Mutating a minibinder against a Moritella diguanylate cyclase

The target was a diguanylate cyclase from Moritella, possibly just one domain of it. Enzymes of this family make the bacterial messenger cyclic di-GMP.

Target sequence: MLLHLNLKNALIREKTTRSITDKLTGVYNREFIELALMKEGMLNSGGTVIYLDGNKVKMINDKFGHDYGDIAIKMICDAANSCIRKEDYIIRMGGDEFVVVLKGCNESAAVRVFDSISTVLRLQSKSKLPFIESGVSVAPGYCEFTNSTDFESAITKSDLEMLKHKDASKQGCK

The starting design was a 63-residue minibinder: SMFDLFSPRVARELREFFGDDDAAMLRAFQEFARLRAYGDFPPDMSPRQRRLKDLLREAAAQL

The site on the target lay mainly along a helical stretch from Arg112 to Ser127, with a neighbouring patch from Ser82 to Asp88. The binder faced it with its N-terminal loop, its second helix and its last residue. Each trial was compared with the reference, meaning the best design up to that point. The structures were all modelled, so every effect on binding should be heard as a prediction rather than a measurement.

Trial 1. We begin in the binder's third helix, with lysine 53 to arginine. The lysine had no lasting contact with the target. Computed binding was essentially unchanged, and the starting design remained the reference. The arginine made no lasting contact either, so exchanging one positive side chain for another here probably mattered little.

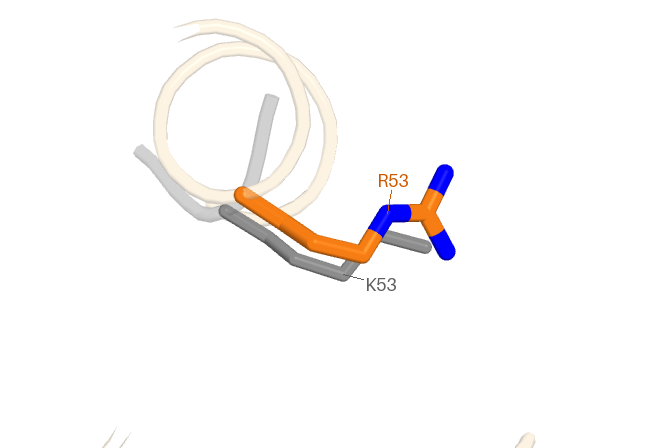
Lysine 53 to arginine, with the old side chain gray and the new one orange; target residues, blue in these close-ups, are too distant to appear here. Only one of the repeated predictions is pictured each time, with dashes for its possible hydrogen bonds; the discussion ignores those that don't recur across predictions.

Trial 2. Next came leucine 5 to aspartate, in the N-terminal loop, where the leucine lay against the target's Arg122, Leu123 and Lys126. The mutant was predicted to bind more weakly and was set aside. The aspartate formed salt bridges with Arg122 and Lys126 but lost Leu123. Exposed charge pairs compete with water, and these apparently did not make up for the leucine's nonpolar contact.

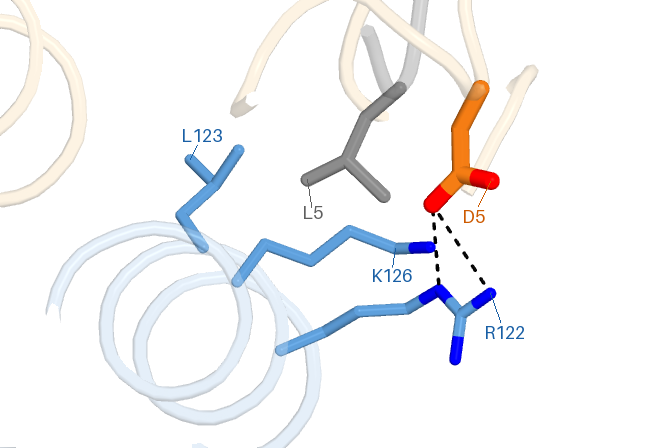
Leucine 5 to aspartate, with the target's Arg122, Leu123 and Lys126.

Trial 3. This trial combined methionine 2 to phenylalanine, in the same loop, with alanine 60 to glycine, in the third helix. The methionine rested on the target's Leu123 and Ser127, and the alanine grazed Thr119. Predicted binding held about level, so the reference stood. Both new residues kept their predecessors' contacts. Elsewhere, the binder's Leu63 gained a backbone hydrogen bond to Lys126, while its Phe6, Leu26 and Leu63 each lost a nonpolar contact. These effects may have cancelled.

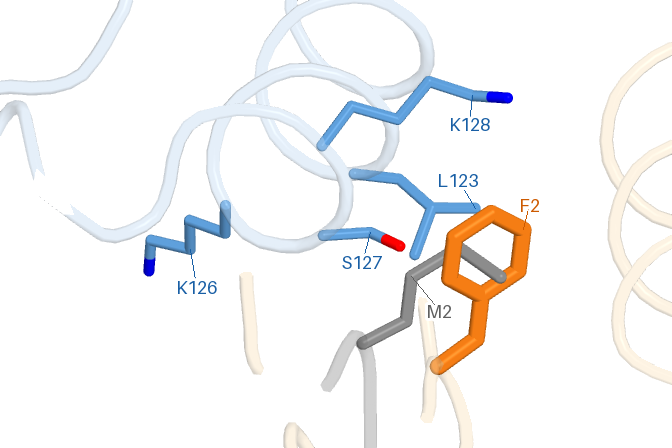
Methionine 2 to phenylalanine, with the target's Leu123, Lys126, Ser127 and Lys128.

Trial 4. The mutation was leucine 5 to tyrosine, again replacing the side chain that met the target's Arg122, Leu123 and Lys126. Computed binding went down, and leucine stayed. The tyrosine touched only Lys126. Taken with the aspartate, this suggested that a compact nonpolar side chain fitted here better than a charge or a long ring.

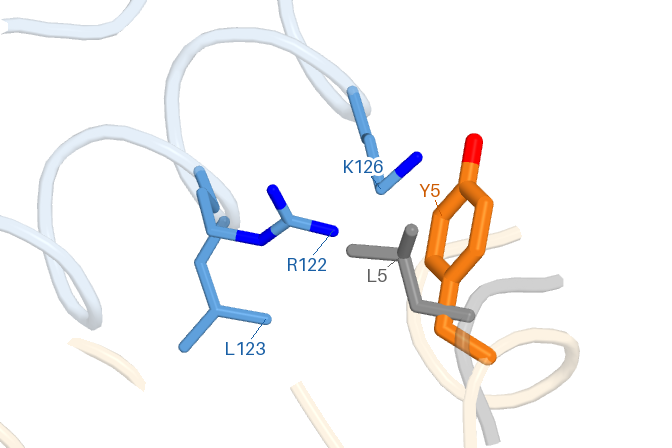
Leucine 5 to tyrosine, with the target's Arg122, Leu123 and Lys126.

Trial 5. In the second helix came methionine 25 to leucine, at a position with no persistent target contact. Computed binding went up sharply, and this design became the reference. The leucine did not engage the target either. The binder's Leu5 traded Leu123 for Ser127, and its Leu63 gave up Thr119 while gaining a backbone hydrogen bond to Lys126. Those shifts hardly explained so large a gain. Leucine, being less flexible than methionine, may have steadied the binder's own fold.

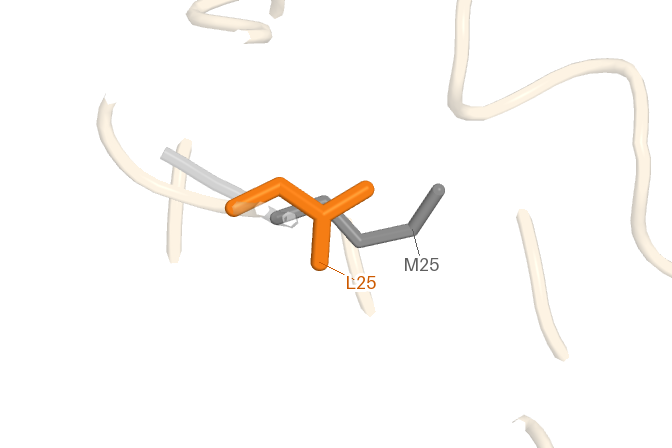
Methionine 25 to leucine, with no target residue near enough to draw.

Trial 6. Further along that helix came alanine 33 to isoleucine. The alanine sat against the target's Ser116 and hydrogen-bonded to it through the backbone. This design was predicted to bind far more weakly and was dropped. It could not be placed reliably on the target, so no new contacts could be read. The helices probably approached too closely here to admit a bulky, branched side chain.

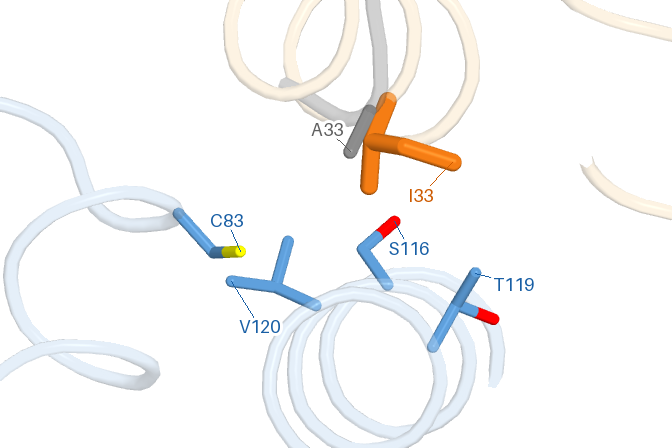
Alanine 33 to isoleucine, with the target's Cys83, Ser116, Thr119 and Val120.

Trial 7. Leucine 26 to asparagine, in the second helix, was paired with aspartate 40 to tryptophan, in the following loop. The leucine touched the target's Gln124, and the aspartate had a salt bridge with Arg85. Computed binding fell steeply, and neither mutation was kept. The modelled binder found no trustworthy position. Losing the nonpolar contact, losing the charge pair or adding a large ring could each have been responsible.

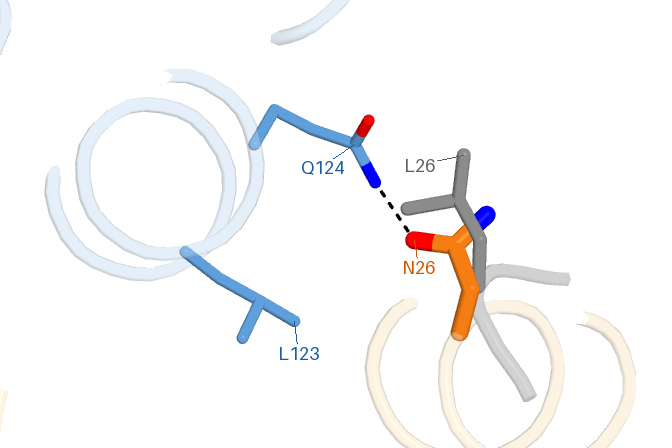
Leucine 26 to asparagine, with the target's Leu123 and Gln124.

Trial 8. Here leucine 26 to phenylalanine came with arginine 36 to lysine, both in the second helix. In the reference, the leucine met the target's Gln124, and the arginine had no regular partner on the target. The pair was predicted to bind more tightly, and both mutations entered the reference. The phenylalanine spread across Val120, Leu123 and Gln124, while the binder's Gln30 left Val120 and the lysine just brushed Ser116. Broader cover of that largely nonpolar surface was a plausible reason, though neither mutation was tested alone.

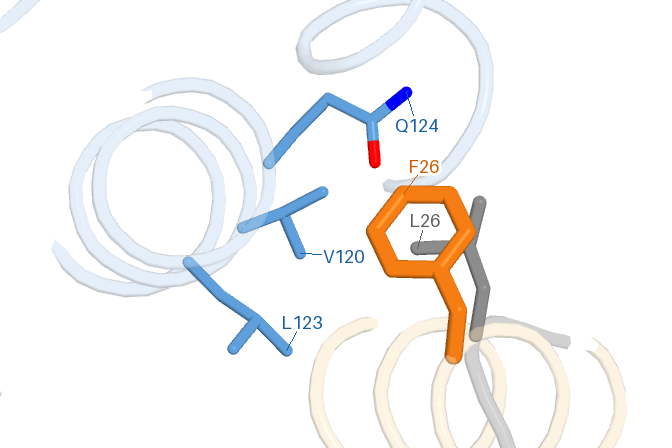
Leucine 26 to phenylalanine, with the target's Val120, Leu123 and Gln124.

Trial 9. Methionine 2 to phenylalanine was now combined with glutamate 58 to alanine, in the third helix. The methionine contacted the target's Leu123 and Ser127, and the glutamate made no lasting contact. Down went computed binding, by a large margin, and the reference stayed. The phenylalanine had the same partners as the methionine, and the alanine had none. The contacts did not explain the loss, and it could not be assigned to either mutation.

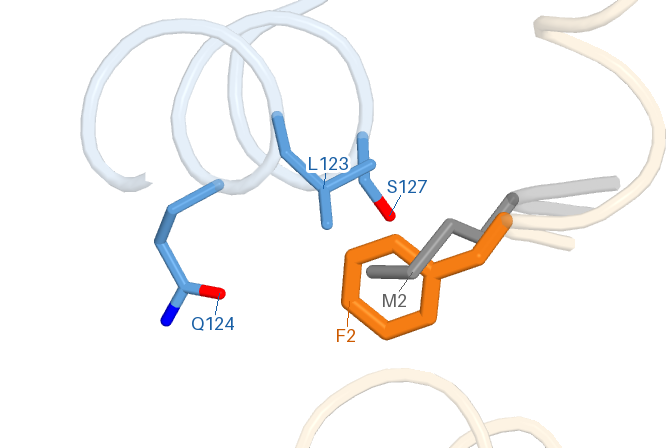
Methionine 2 to phenylalanine, with the target's Leu123, Gln124 and Ser127.

Trial 10. Methionine 2 to alanine shortened the side chain lying on the target's Leu123 and Ser127. The prediction was for weaker binding, so methionine was retained. The alanine only skimmed Ser127, and the binder's Phe26 shifted from Val120 and Gln124 toward Ser127 and Lys128. A methyl group was probably too short to cover Leu123, and the ring may have drifted toward the vacated space.

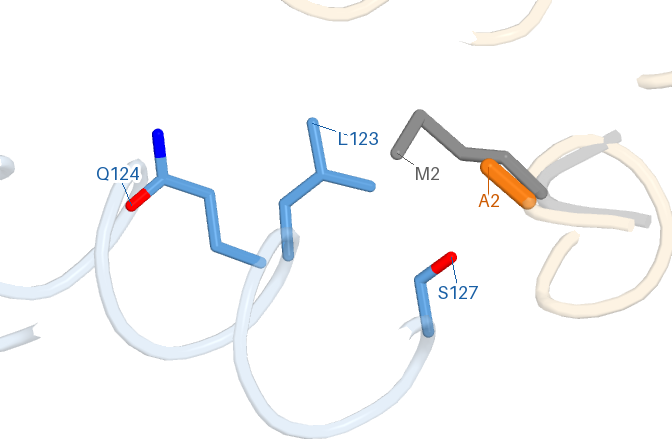
Methionine 2 to alanine, with the target's Leu123, Gln124 and Ser127.

Trial 11. Staying in that loop, we come to phenylalanine 6 to tyrosine. The phenylalanine leaned on the target's Leu123. Computed binding declined, and the mutation was discarded. The tyrosine scarcely reached Leu123, and the binder's Met2 lost Ser127. The added hydroxyl may have been awkward in these nonpolar surroundings and nudged the loop aside.

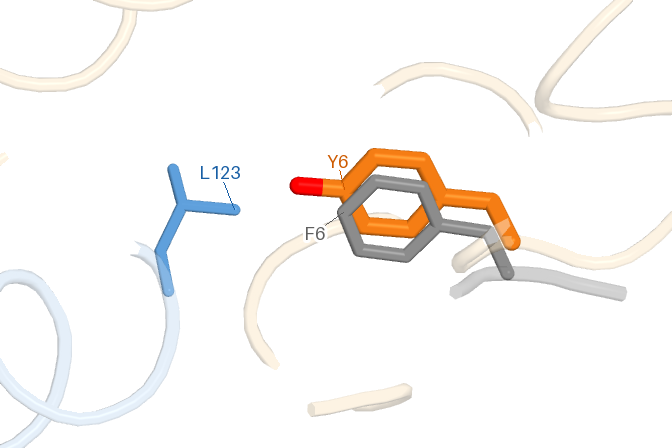
Phenylalanine 6 to tyrosine, with the target's Leu123.

Trial 12. At the end of the second helix came tyrosine 38 to leucine. The tyrosine lay against the target's Arg85 and Val113, with hydrogen bonds to Asp88 and the Arg85 backbone. The mutant was predicted to bind much more weakly, leaving the reference in place. Leucine kept only the side-by-side contact with Arg85. With neither a ring nor a polar group, it seemed poorly suited to this partly polar patch.

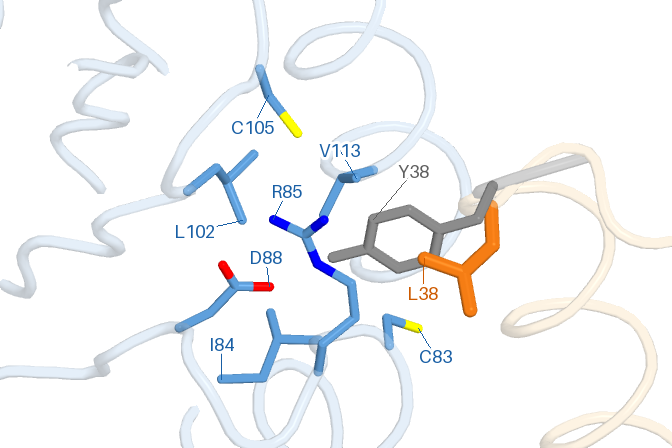
Tyrosine 38 to leucine, with the target's Cys83, Ile84, Arg85, Asp88, Leu102, Cys105 and Val113.

Trial 13. Phenylalanine 32 to tryptophan changed a second-helix residue that had no stable contact with the target. Computed binding went up, and the tryptophan was carried into the reference. It made only a glancing contact with the target's Thr119. The larger ring may have filled space at the edge of the interface or supported the helix, but that contact alone explained little.

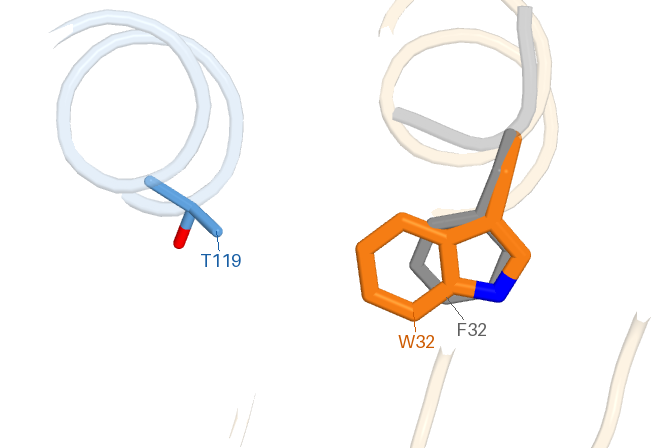
Phenylalanine 32 to tryptophan, with the target's Thr119.

Trial 14. One helical turn away came phenylalanine 29 to tryptophan. This phenylalanine covered the target's Thr119, Val120 and Leu123. There was no clear change in predicted binding, and phenylalanine stayed. The tryptophan kept all those partners and added a hydrogen bond to the Thr119 backbone. The binder's Gln30, Trp32 and Lys36 also gained contacts, but its Leu63 lost the hydrogen bond to Lys126. Either ring apparently served this surface.

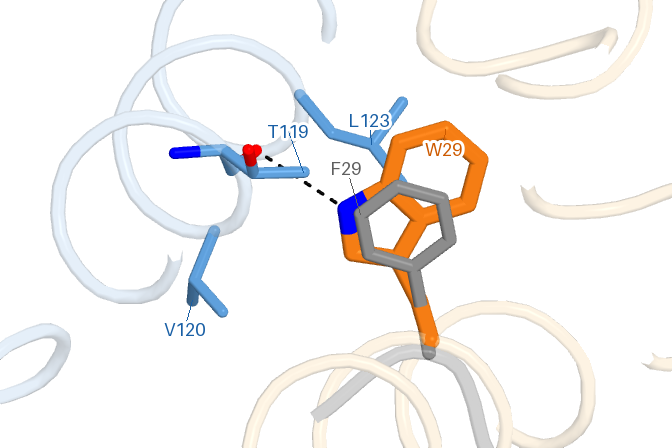
Phenylalanine 29 to tryptophan, with the target's Thr119, Val120 and Leu123.

Trial 15. Methionine 2 to phenylalanine was then tried alone, with the methionine still on the target's Leu123 and Ser127. The design was predicted to bind more weakly and was not adopted. Its contact partners were unchanged and offered no explanation. Methionine's flexibility may have suited the spot, although the level result in trial 3 suggested that the ring's cost depended on the rest of the binder.

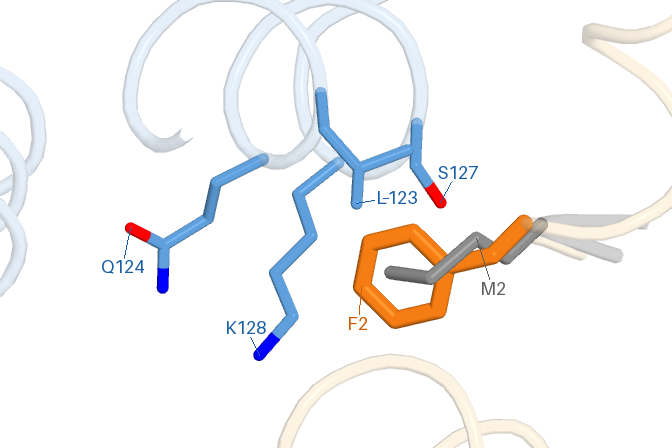
Methionine 2 to phenylalanine, with the target's Leu123, Gln124, Ser127 and Lys128.

Trial 16. Tyrosine 38 to histidine was paired with alanine 60 to asparagine. In this reference, the tyrosine touched the target's Arg85 and Val113 and hydrogen-bonded to the Cys83 backbone, while the alanine grazed Thr119. Computed binding stayed about the same, and the reference was kept. Histidine preserved the Cys83 bond and the Arg85 contact but lost Val113, and asparagine hydrogen-bonded to Arg122. The binder's Arg34 gained Ser82, while its Ala37 lost a backbone hydrogen bond to Arg112. A polar ring may have supplied what leucine lacked at position 38, though the asparagine could have masked a loss.

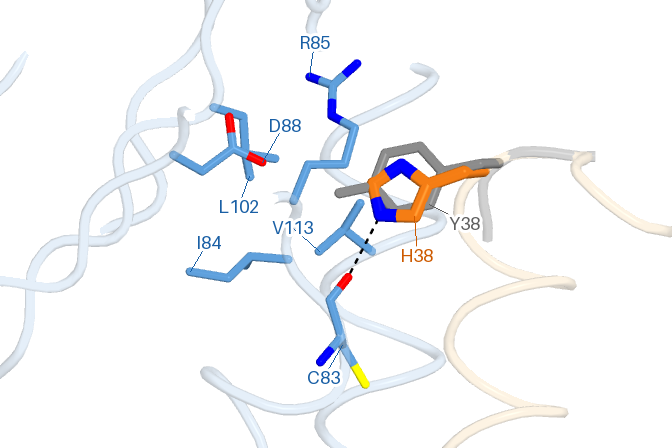
Tyrosine 38 to histidine, with the target's Cys83, Ile84, Arg85, Asp88, Leu102 and Val113.

The best design overall came from trial 13 and carried methionine 25 to leucine, leucine 26 to phenylalanine, phenylalanine 32 to tryptophan and arginine 36 to lysine. It was predicted to bind far more tightly than the start, with a confidently modelled interface.

Final sequence: SMFDLFSPRVARELREFFGDDDAALFRAFQEWARLKAYGDFPPDMSPRQRRLKDLLREAAAQL

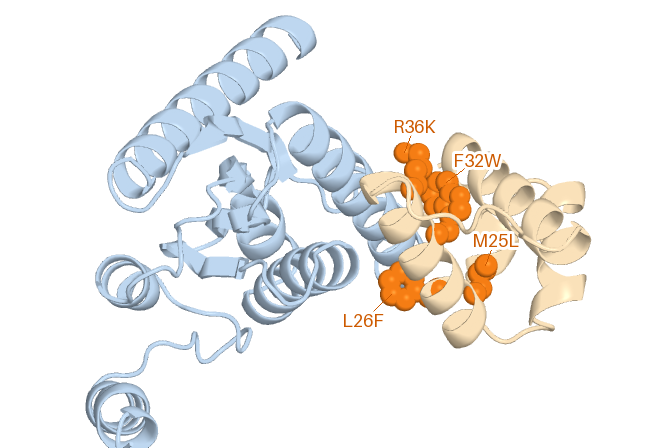
The final complex, with the target pale blue, the binder pale orange and the side chains that differ from the start as orange spheres.

So what did this target want? The predictions favored nonpolar cover around its Val120 and Leu123, supplied by the binder's Met2, Phe6, Phe26, Phe29 and Leu63, with Leu5 alongside on Lys126 and Ser127. Position 29 accepted either phenylalanine or tryptophan, and the phenylalanine at 26 was favored in company with Lys36. The loop was more particular, disfavoring alanine or a lone change to phenylalanine at 2, aspartate or tyrosine at 5, and tyrosine at 6.

Along the second helix, the predictions favored a small residue at 33 against the target's Ser116, where isoleucine was one to avoid. The binder's Ala37 also lay close, with its backbone bonded to Arg112, though it was never varied. At 38, beside the target's Cys83 and Arg85, they favored a ring able to hydrogen-bond over leucine, and they warned against combining asparagine at 26 with tryptophan at 40. Finally, they favored leucine at 25 and tryptophan at 32, which raised computed binding with little or no direct contact, whereas new salt bridges or hydrogen bonds did not ensure a gain.